# Fitting a minibinder to the strands and helices of a bacterial quinone dehydrogenase

The surface this minibinder covers on bacterial NAD(P)H dehydrogenase (quinone) is a stretch of largely hydrophobic β-strands, flanked by helices that carry both nonpolar and charged side chains. Every structure and every effect on binding described here comes from computation rather than experiment.

Target sequence: MHNGGRCIHADDMPQILSEILQSDLLLFSFPLYCYGMPAPFKALIDRTVVLFSMTMQKVGERYEHVGQADYSKLRYLMICGCCFPNAAHNFEPAIAQFRLMFGSDSTIVTVSEAPMFNAPEAVTKPFLETMRTAGREYAQTGCISDETMAKLAVPMIPDDLYARICNGEH

Starting binder, 68 residues: MPDLDEERYRILMVFDLRNSSVVFARDRRDGSVKVFFVRPGEPPELVAEFPGSDSGIPAAPVFVREPR

The two are predicted to dock like this:
């Protein structure tokens, strides 16, 4: 992972697992494909099952898998984009899956109109500045404030304009 | 602002952390979207890339070492 300019390959799973265990934050970015993670990305996630022990132990009132290492320091963050003009109901399945896998307290950032990241800087700059603020809040407090989350939820251009552009209208 | 060659890379998104940043950038040479991990005093580390994409968001896990 940290080999300067090298991409992660699927056959590097032992190295990937070692990197995960040495981490403080796992940031998962992905585009929404068919309401979920792209298949190659999901395959990588499925392979992380080796971090869980085959042994169950009672934790409070419930039985849970005991992992092979201490995961209590890890934080989990999802950054997910989609090509639709708004977020209504597009992200719900991916968010639900992510929280089941990584915890109900994991942090979720969703971005509608994600192709607009390629638009001129005047269009993208306010969103970029808000995302920088989100990261700083997250680093300082472990969460992103409701105010910053509300700003991230504002699409980069109005829904109707985005839809017309996507449909090839002038 | 991240220490990245902005003539080559168009910065799409920056997620600032305490001592590092995760930077998503379009590479003007090939149109790909690359993810860099940037720390002060170190060259940017490429941690993922995605072939030219309409989404602007690549599929990348980023493993961050930044103790609280």
């Amino acid at each position: 992972m940290h080999n300067g300019g090298r991409c992660i390959h699927a056959d590097d799973m032992p190295q990937i697992l070692s990197e995960i265990l040495q981490s403080d934050l796992l940031l998962f970015s992905f585009p929404l494909y068919c309401y979920g993670m792209p298949a190659p990305f999901k395959a990588l996630i499925d392979r992380t099952v080796v971090l869980f022990s085959m042994t169950m132990q009672k934790v409070g009132e419930r039985y849970e898998h005991v992992g092979q290492a201490d995961y209590s320091k890890l934080r989990y963050l999802m950054i997910c984009g989609c090509c639709f003009p708004n977020a209504a109901h597009n992200f719900e399945p991916a968010i639900a899956q992510f929280r089941l896998m990584f915890g109900s307290d994991s942090t979720i950032v969703t971005v509608s109109e994600a192709p607009m990241f390629n638009a001129p800087e005047a269009v993208t700059k306010p969103f970029l500045e808000t995302m920088r603020t989100a990261g700083r809040e997250y680093a300082q407090t472990g969460c992103i404030s409701d105010e910053t989350m509300a700003k991230l939820a504002v699409p980069m251009i109005p829904d109707d304009l985005y839809a017309r552009i996507c449909n090839g209208e002038h | 602002m991240p220490d990245l060659d902005e003539e080559r890379y168009r910065i799409l998104m920056v997620f600032d952390l305490r001592n590092s940043s995760v930077v998503f950038a379009r590479d003007r040479r090939d149109g790909s979207v690359k993810v860099f991990f940037v720390r002060p005093g170190e060259p940017p580390e490429l941690v993922a890339e995605f072939p030219g994409s309409d989404s602007g968001i690549p599929a990348a896990p980023v493993f961050v070492r930044e103790p609280r």

The binder's fourth strand, residues 60 to 64, pairs with the target backbone at D24, L25, L27 and S29. Its first strand lays L12, M13 and F15 against a patch that includes target F117, M131 and Y138. Each design below is made from, and compared with, the baseline, meaning the best design so far.

## The paired strand and the loop leading into it

The first design is V62S+V64A. Both valines hydrogen-bond to the target backbone, with V62 resting against target L27 and V64 against target L25. Predicted binding is greatly reduced, and the starting design remains the baseline. The variant cannot be placed reliably on the target, so its contacts are unknown. A plausible cause is the loss of two nonpolar, strand-favoring side chains at once.

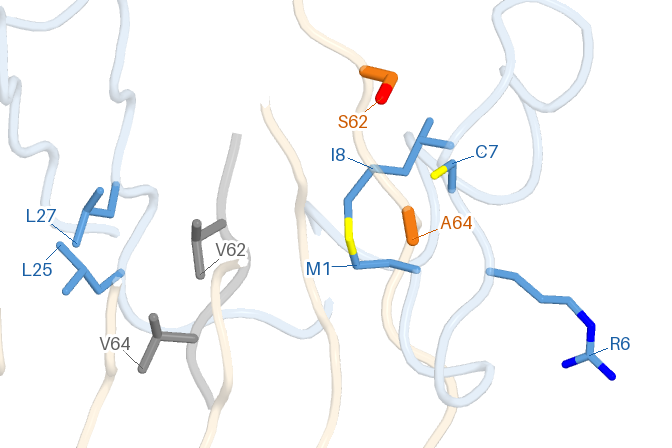
V62S+V64A laid onto the earlier design's pose near target L25 and L27, with old side chains in gray, new ones in orange and target residues in blue. These views use one predicted model apiece and draw its polar contacts as dashes; the description keeps to bonds found in a majority of the models.

A60Y puts an aromatic ring on the same strand, where alanine bonds to target S29 through its backbone. The edit is predicted to be neutral and is not kept. Tyrosine preserves the backbone pairing and reaches target N3, which suggests that there is room here but little to gain from that contact.

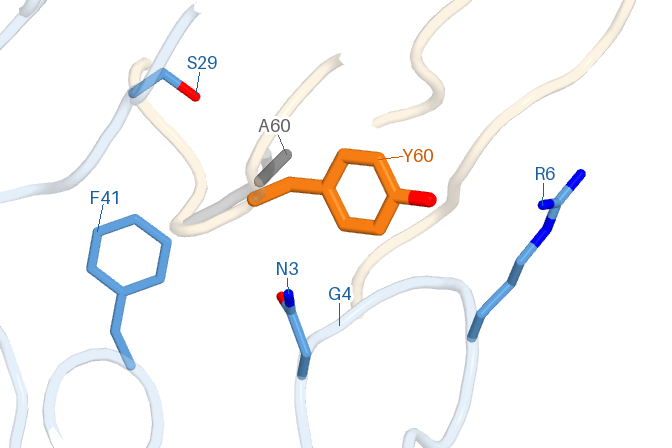
A60Y with target N3, G4, R6, S29 and F41.

In the loop before this strand, G56P replaces a glycine that only grazes target A114 and F117. This edit is predicted to be beneficial, and it enters the baseline. Proline sits against both residues, while binder R10 gains contact with target N118 and binder I57 with target I79. The ring probably adds nonpolar surface and may also steady the loop.

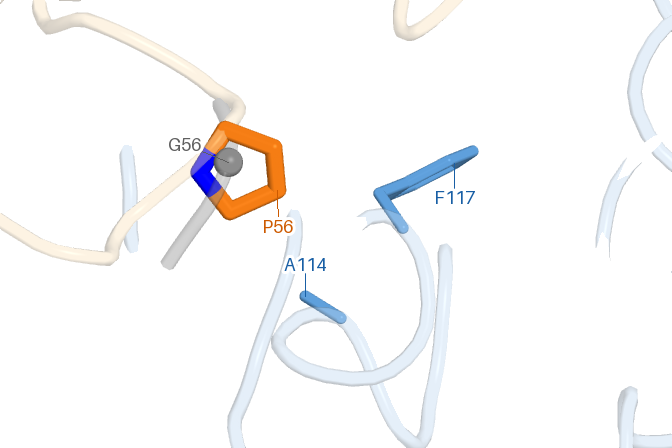
G56P beside target A114 and F117.

## Side chains over the target's strands

M1L+F24L alters the binder's first residue, which lightly brushes target R132, and a second-strand phenylalanine lying against target S29. The result is expected to be a weaker binder and is set aside. L1 is as peripheral as the methionine, L24 hardly reaches target S29, and binder I57 loses target I79. The smaller side chain at 24 is the likelier cause, though it is not tested alone.

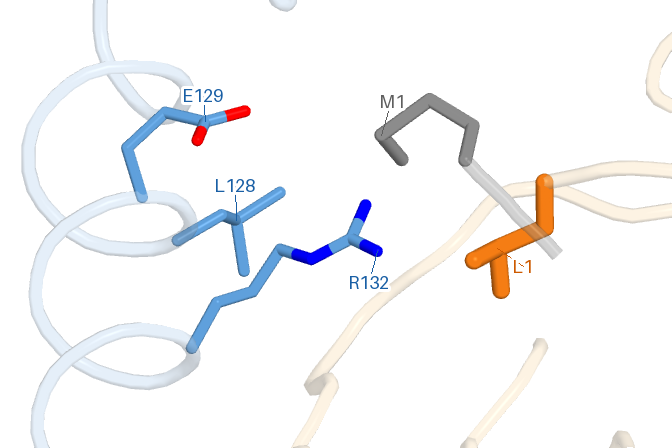
M1L near target L128, E129 and R132.

Next comes I57V+V64F. The loop isoleucine touches target I79, and the strand valine touches target L25. Together the edits are predicted to destabilize the complex, so neither is retained. V57 now meets target F30, and F64 keeps the valine's contacts, but binder L17 loses target A139 and binder V62 loses target L27. The ring may displace its neighbors, or the shorter loop residue may fill its site less well.

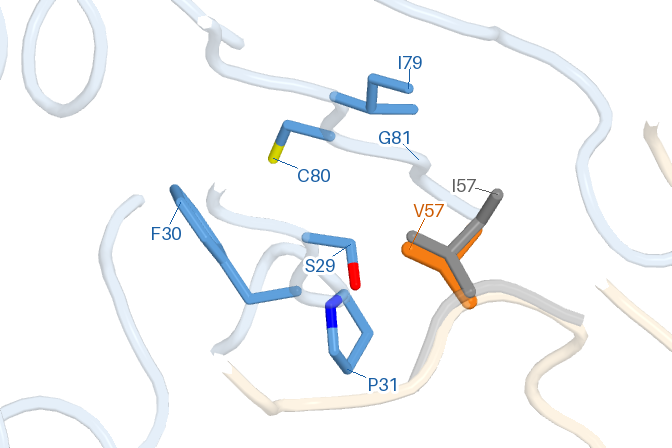
I57V among target S29, F30, P31, I79 and G81.

V62A+E66D shortens both the valine against target L27 and a glutamate whose backbone bonds to target D24. Predicted binding is reduced, leaving the baseline as it is. Both positions keep their hydrogen bonds, but A62 loses the side-chain contact with target L27. This suggests that strand pairing works best with nonpolar packing alongside it.

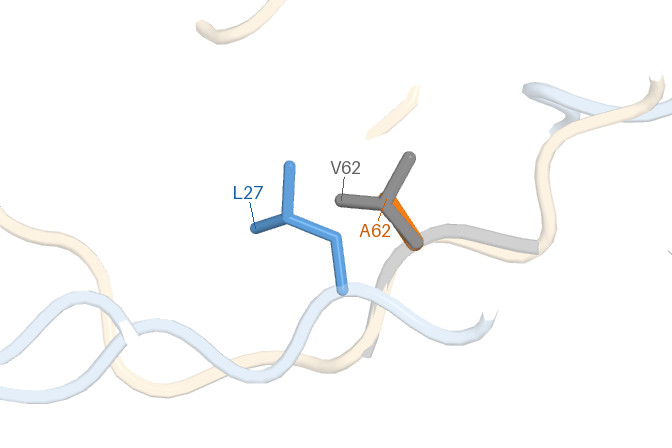
V62A opposite target L27.

M13F+F50L+F63K changes three separate places. M13 lies against target F117 and M131, F50 against target Y33, and F63 against target E19, I20 and L26. The combination is predicted to be deleterious and is dropped. F13 adds target I79, L50 has no lasting contact, and K63 forms a salt bridge with target E19 while losing I20. The new charge pair may not repay the lost aromatic packing, but the individual effects cannot be separated.

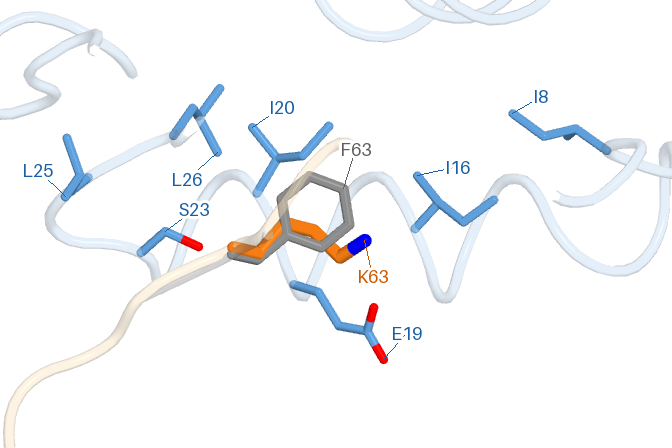
F63K with target I16, E19, I20 and L26.

In V47T+A60P, the loop valine has no consistent partner, while the alanine pairs with the backbone of target S29. This design is predicted to be damaging, and the baseline stands. T47 stays off the target, and P60 loses the hydrogen bond. Binder M13, V22 and R26 also lose contacts with target F117, L27 and N118, respectively. Proline has no amide hydrogen to donate, so it probably interrupts the strand pairing.

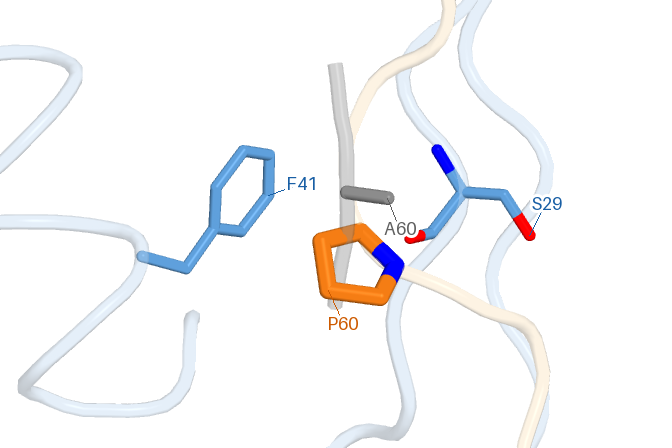
A60P near target S29 and F41.

V64I adds one carbon to the valine that leans on target L25 and pairs with target D24 and L25. Predicted binding is essentially unchanged, so valine stays. Isoleucine keeps these contacts and adds target L27, while binder R10 loses target N118. The two β-branched side chains appear to suit the site about equally.

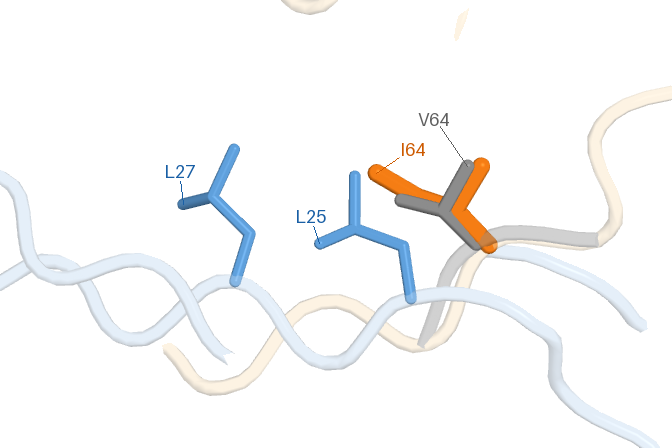
V64I beside target L25 and L27.

V64W+R68D replaces that same valine on target L25, along with the terminal arginine, which lies against the like-charged target R75. The pair is predicted to destabilize the complex severely and is discarded. W64 keeps its backbone bonds but no longer nestles against target L25, D68 finds no steady partner, and binder V22 loses target L27. Tryptophan is probably too bulky here, although losing the terminal contact may also matter.

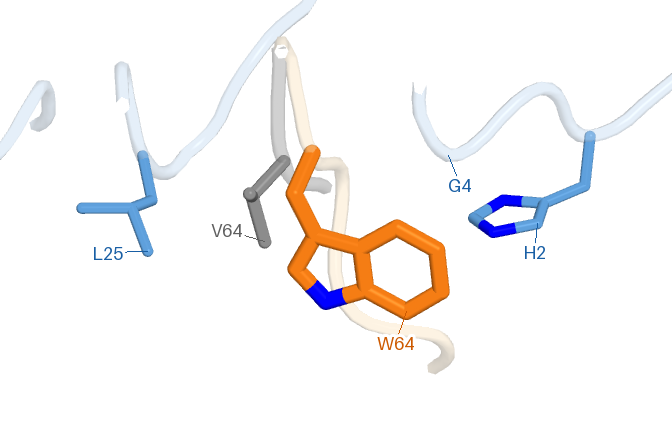
V64W with target H2, G4 and L25.

## Around target F41 and the rim of the interface

S55H+A60V combines a loop edit, where serine skims target P31, with another replacement of the alanine paired to target S29. Predicted binding is improved, and both edits are carried forward. H55 still only skims its neighbor, V60 keeps the backbone bond, and binder R10 loses target N118, so the contacts do not explain the gain. Valine's preference for strands is one possibility, but neither edit is tested alone.

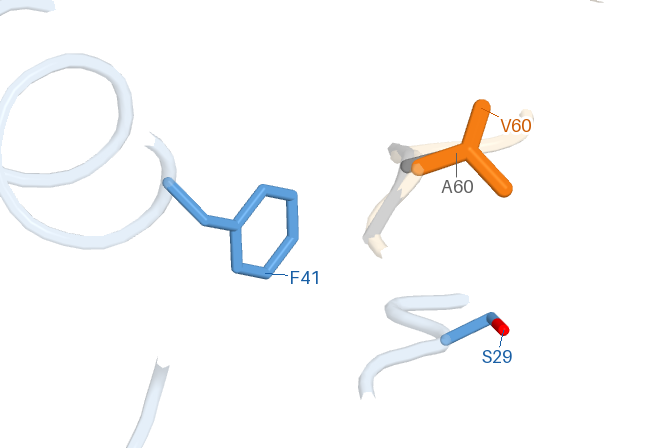
A60V near target S29 and F41.

A48P+P61I changes a loop alanine with no regular target contact and a strand proline lying against target F28 and F41. The design is predicted to stabilize the complex and becomes the baseline. I61 keeps both aromatic partners, P48 meets target R6, and binder F50 gains target I8 and P40. In the binder's first strand, V14 gains a backbone bond to target R132, while M13 and F15 lose target I79 and R10 loses its bond to target F117. Isoleucine may regularize the strand while proline shapes the loop.

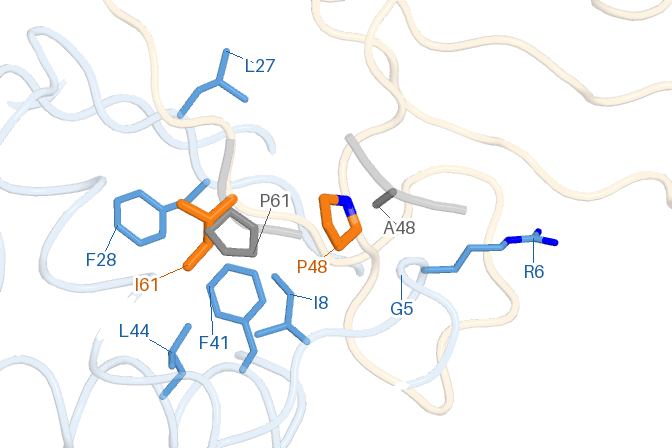
A48P+P61I with target R6, I8, F28, F41 and L44.

D16A+R65E edits two charged residues. D16 forms salt bridges with target R132 and R136, and R65 hydrogen-bonds to target Q22. The changes are predicted to be tolerated, with no clear gain, and are not adopted. A16 retains only its backbone bond to target R136, and E65 touches target Q22 without the hydrogen bond. These polar interactions may add little because water competes for them, or the two edits may offset each other.

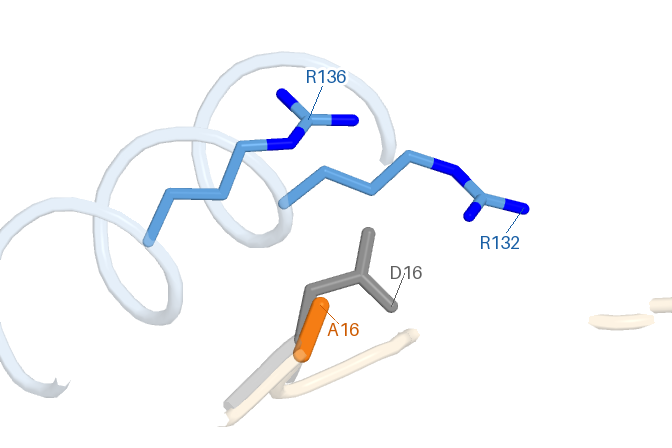
D16A facing target R132 and R136.

M1L+P56W+R68W involves both termini and a loop. M1 grazes target R132, P56 touches target A114, and R68 bonds to the backbone of target K73 while sitting near the positive charge of target R75. This set is predicted to be advantageous, and all three edits join the baseline. L1 remains marginal, W56 covers target A114, P115 and N118, and W68 lies against target R75, Y138, A139 and G142. Binder P51 gains target I8, L44 and a backbone bond to F41, while binder L17, F50 and H55 give up some contact. Broader packing by the tryptophans and relief of charge repulsion are likely contributors, in unknown shares.

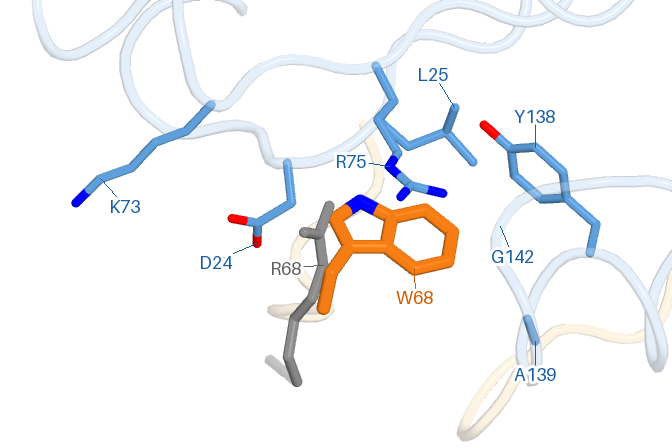
R68W among target K73, R75, Y138, A139 and G142.

## Loop contacts near target I8 and L25

In F50M+P51V+P58N, all three edits fall in the binder's long loop. F50 touches target I8, F41 and L44. P51 touches target C7, I8, P40 and L44 and bonds to the F41 backbone, while P58 bonds to target S29. The design is expected to be a much weaker binder and is not kept. M50 and N58 preserve their predecessors' contacts, but V51 retains only target P40. Among other shifts in both directions, binder E49 loses its backbone bond to target I8. The contacts point toward position 51, though removing two prolines may loosen the whole loop.

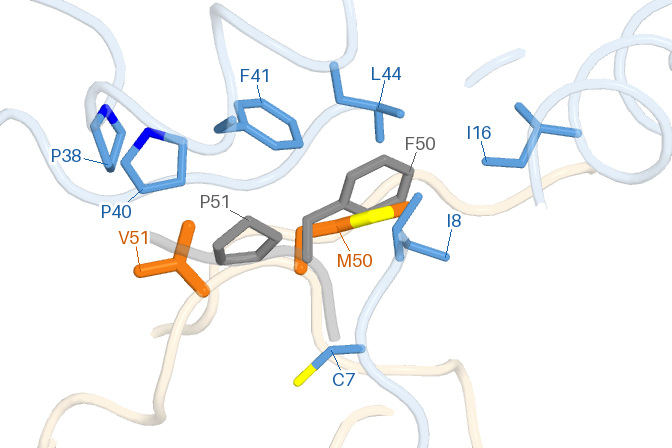
F50M+P51V with target C7, I8, P40, F41 and L44.

L17Q+G52V replaces a leucine resting on target L25 and a glycine in faint contact with target P31, P38 and P40. The pair is predicted to be deleterious, so the baseline holds. Q17 makes only glancing contacts, whereas V52 settles against target Y33 and P38. Binder S53 and A59 gain contacts, but binder P48, E49 and P51 all lose target I8. Valine may pull the loop out of position, and polar glutamine is probably a poorer partner for target L25.

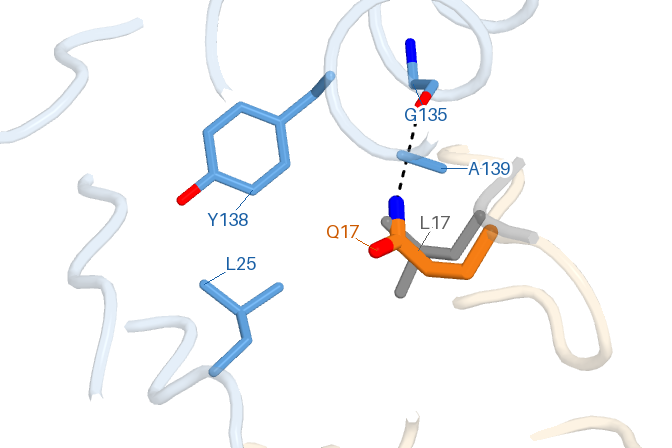
L17Q near target L25, G135, Y138 and A139.

## What this surface asks of a binder

The best design overall carries M1L+A48P+S55H+G56W+A60V+P61I+R68W. It is expected to be a much stronger binder than the starting design, and its interface is modelled with confidence.

Final sequence: LPDLDEERYRILMVFDLRNSSVVFARDRRDGSVKVFFVRPGEPPELVPEFPGSDHWIPAVIVFVREPW

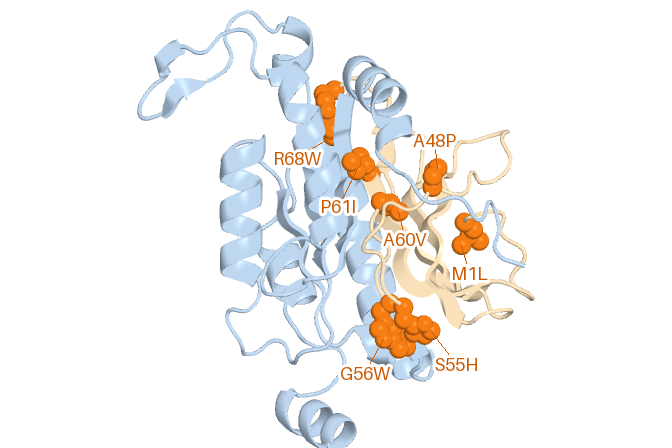
The whole final complex, with the target in pale blue, the binder in pale orange and side chains that differ from the start as orange spheres.

The predictions favor an unbroken strand at binder positions 60 to 64, paired with the target backbone and lined with nonpolar side chains. The preferred set is valine at 60 and 62, isoleucine at 61, phenylalanine at 63, and valine or isoleucine at 64. Binder M13, F15, L17 and F24 extend this packing across the neighboring strands and helices.

Around that core, the favored designs have prolines at 48 and 51 beside target I8, and tryptophans at 56 and 68 spread over the adjacent helices. The salt bridges of binder D16 appear less important. Most of these preferences come from combined edits, so they are firmer as a pattern than at any single position.

The predictions disfavor designs with proline at 60, small residues at 62, or alanine or aromatic rings at 64. They also weigh against trimming F24, placing polar side chains at 17 or 63, and replacing the proline and glycine at 51 and 52.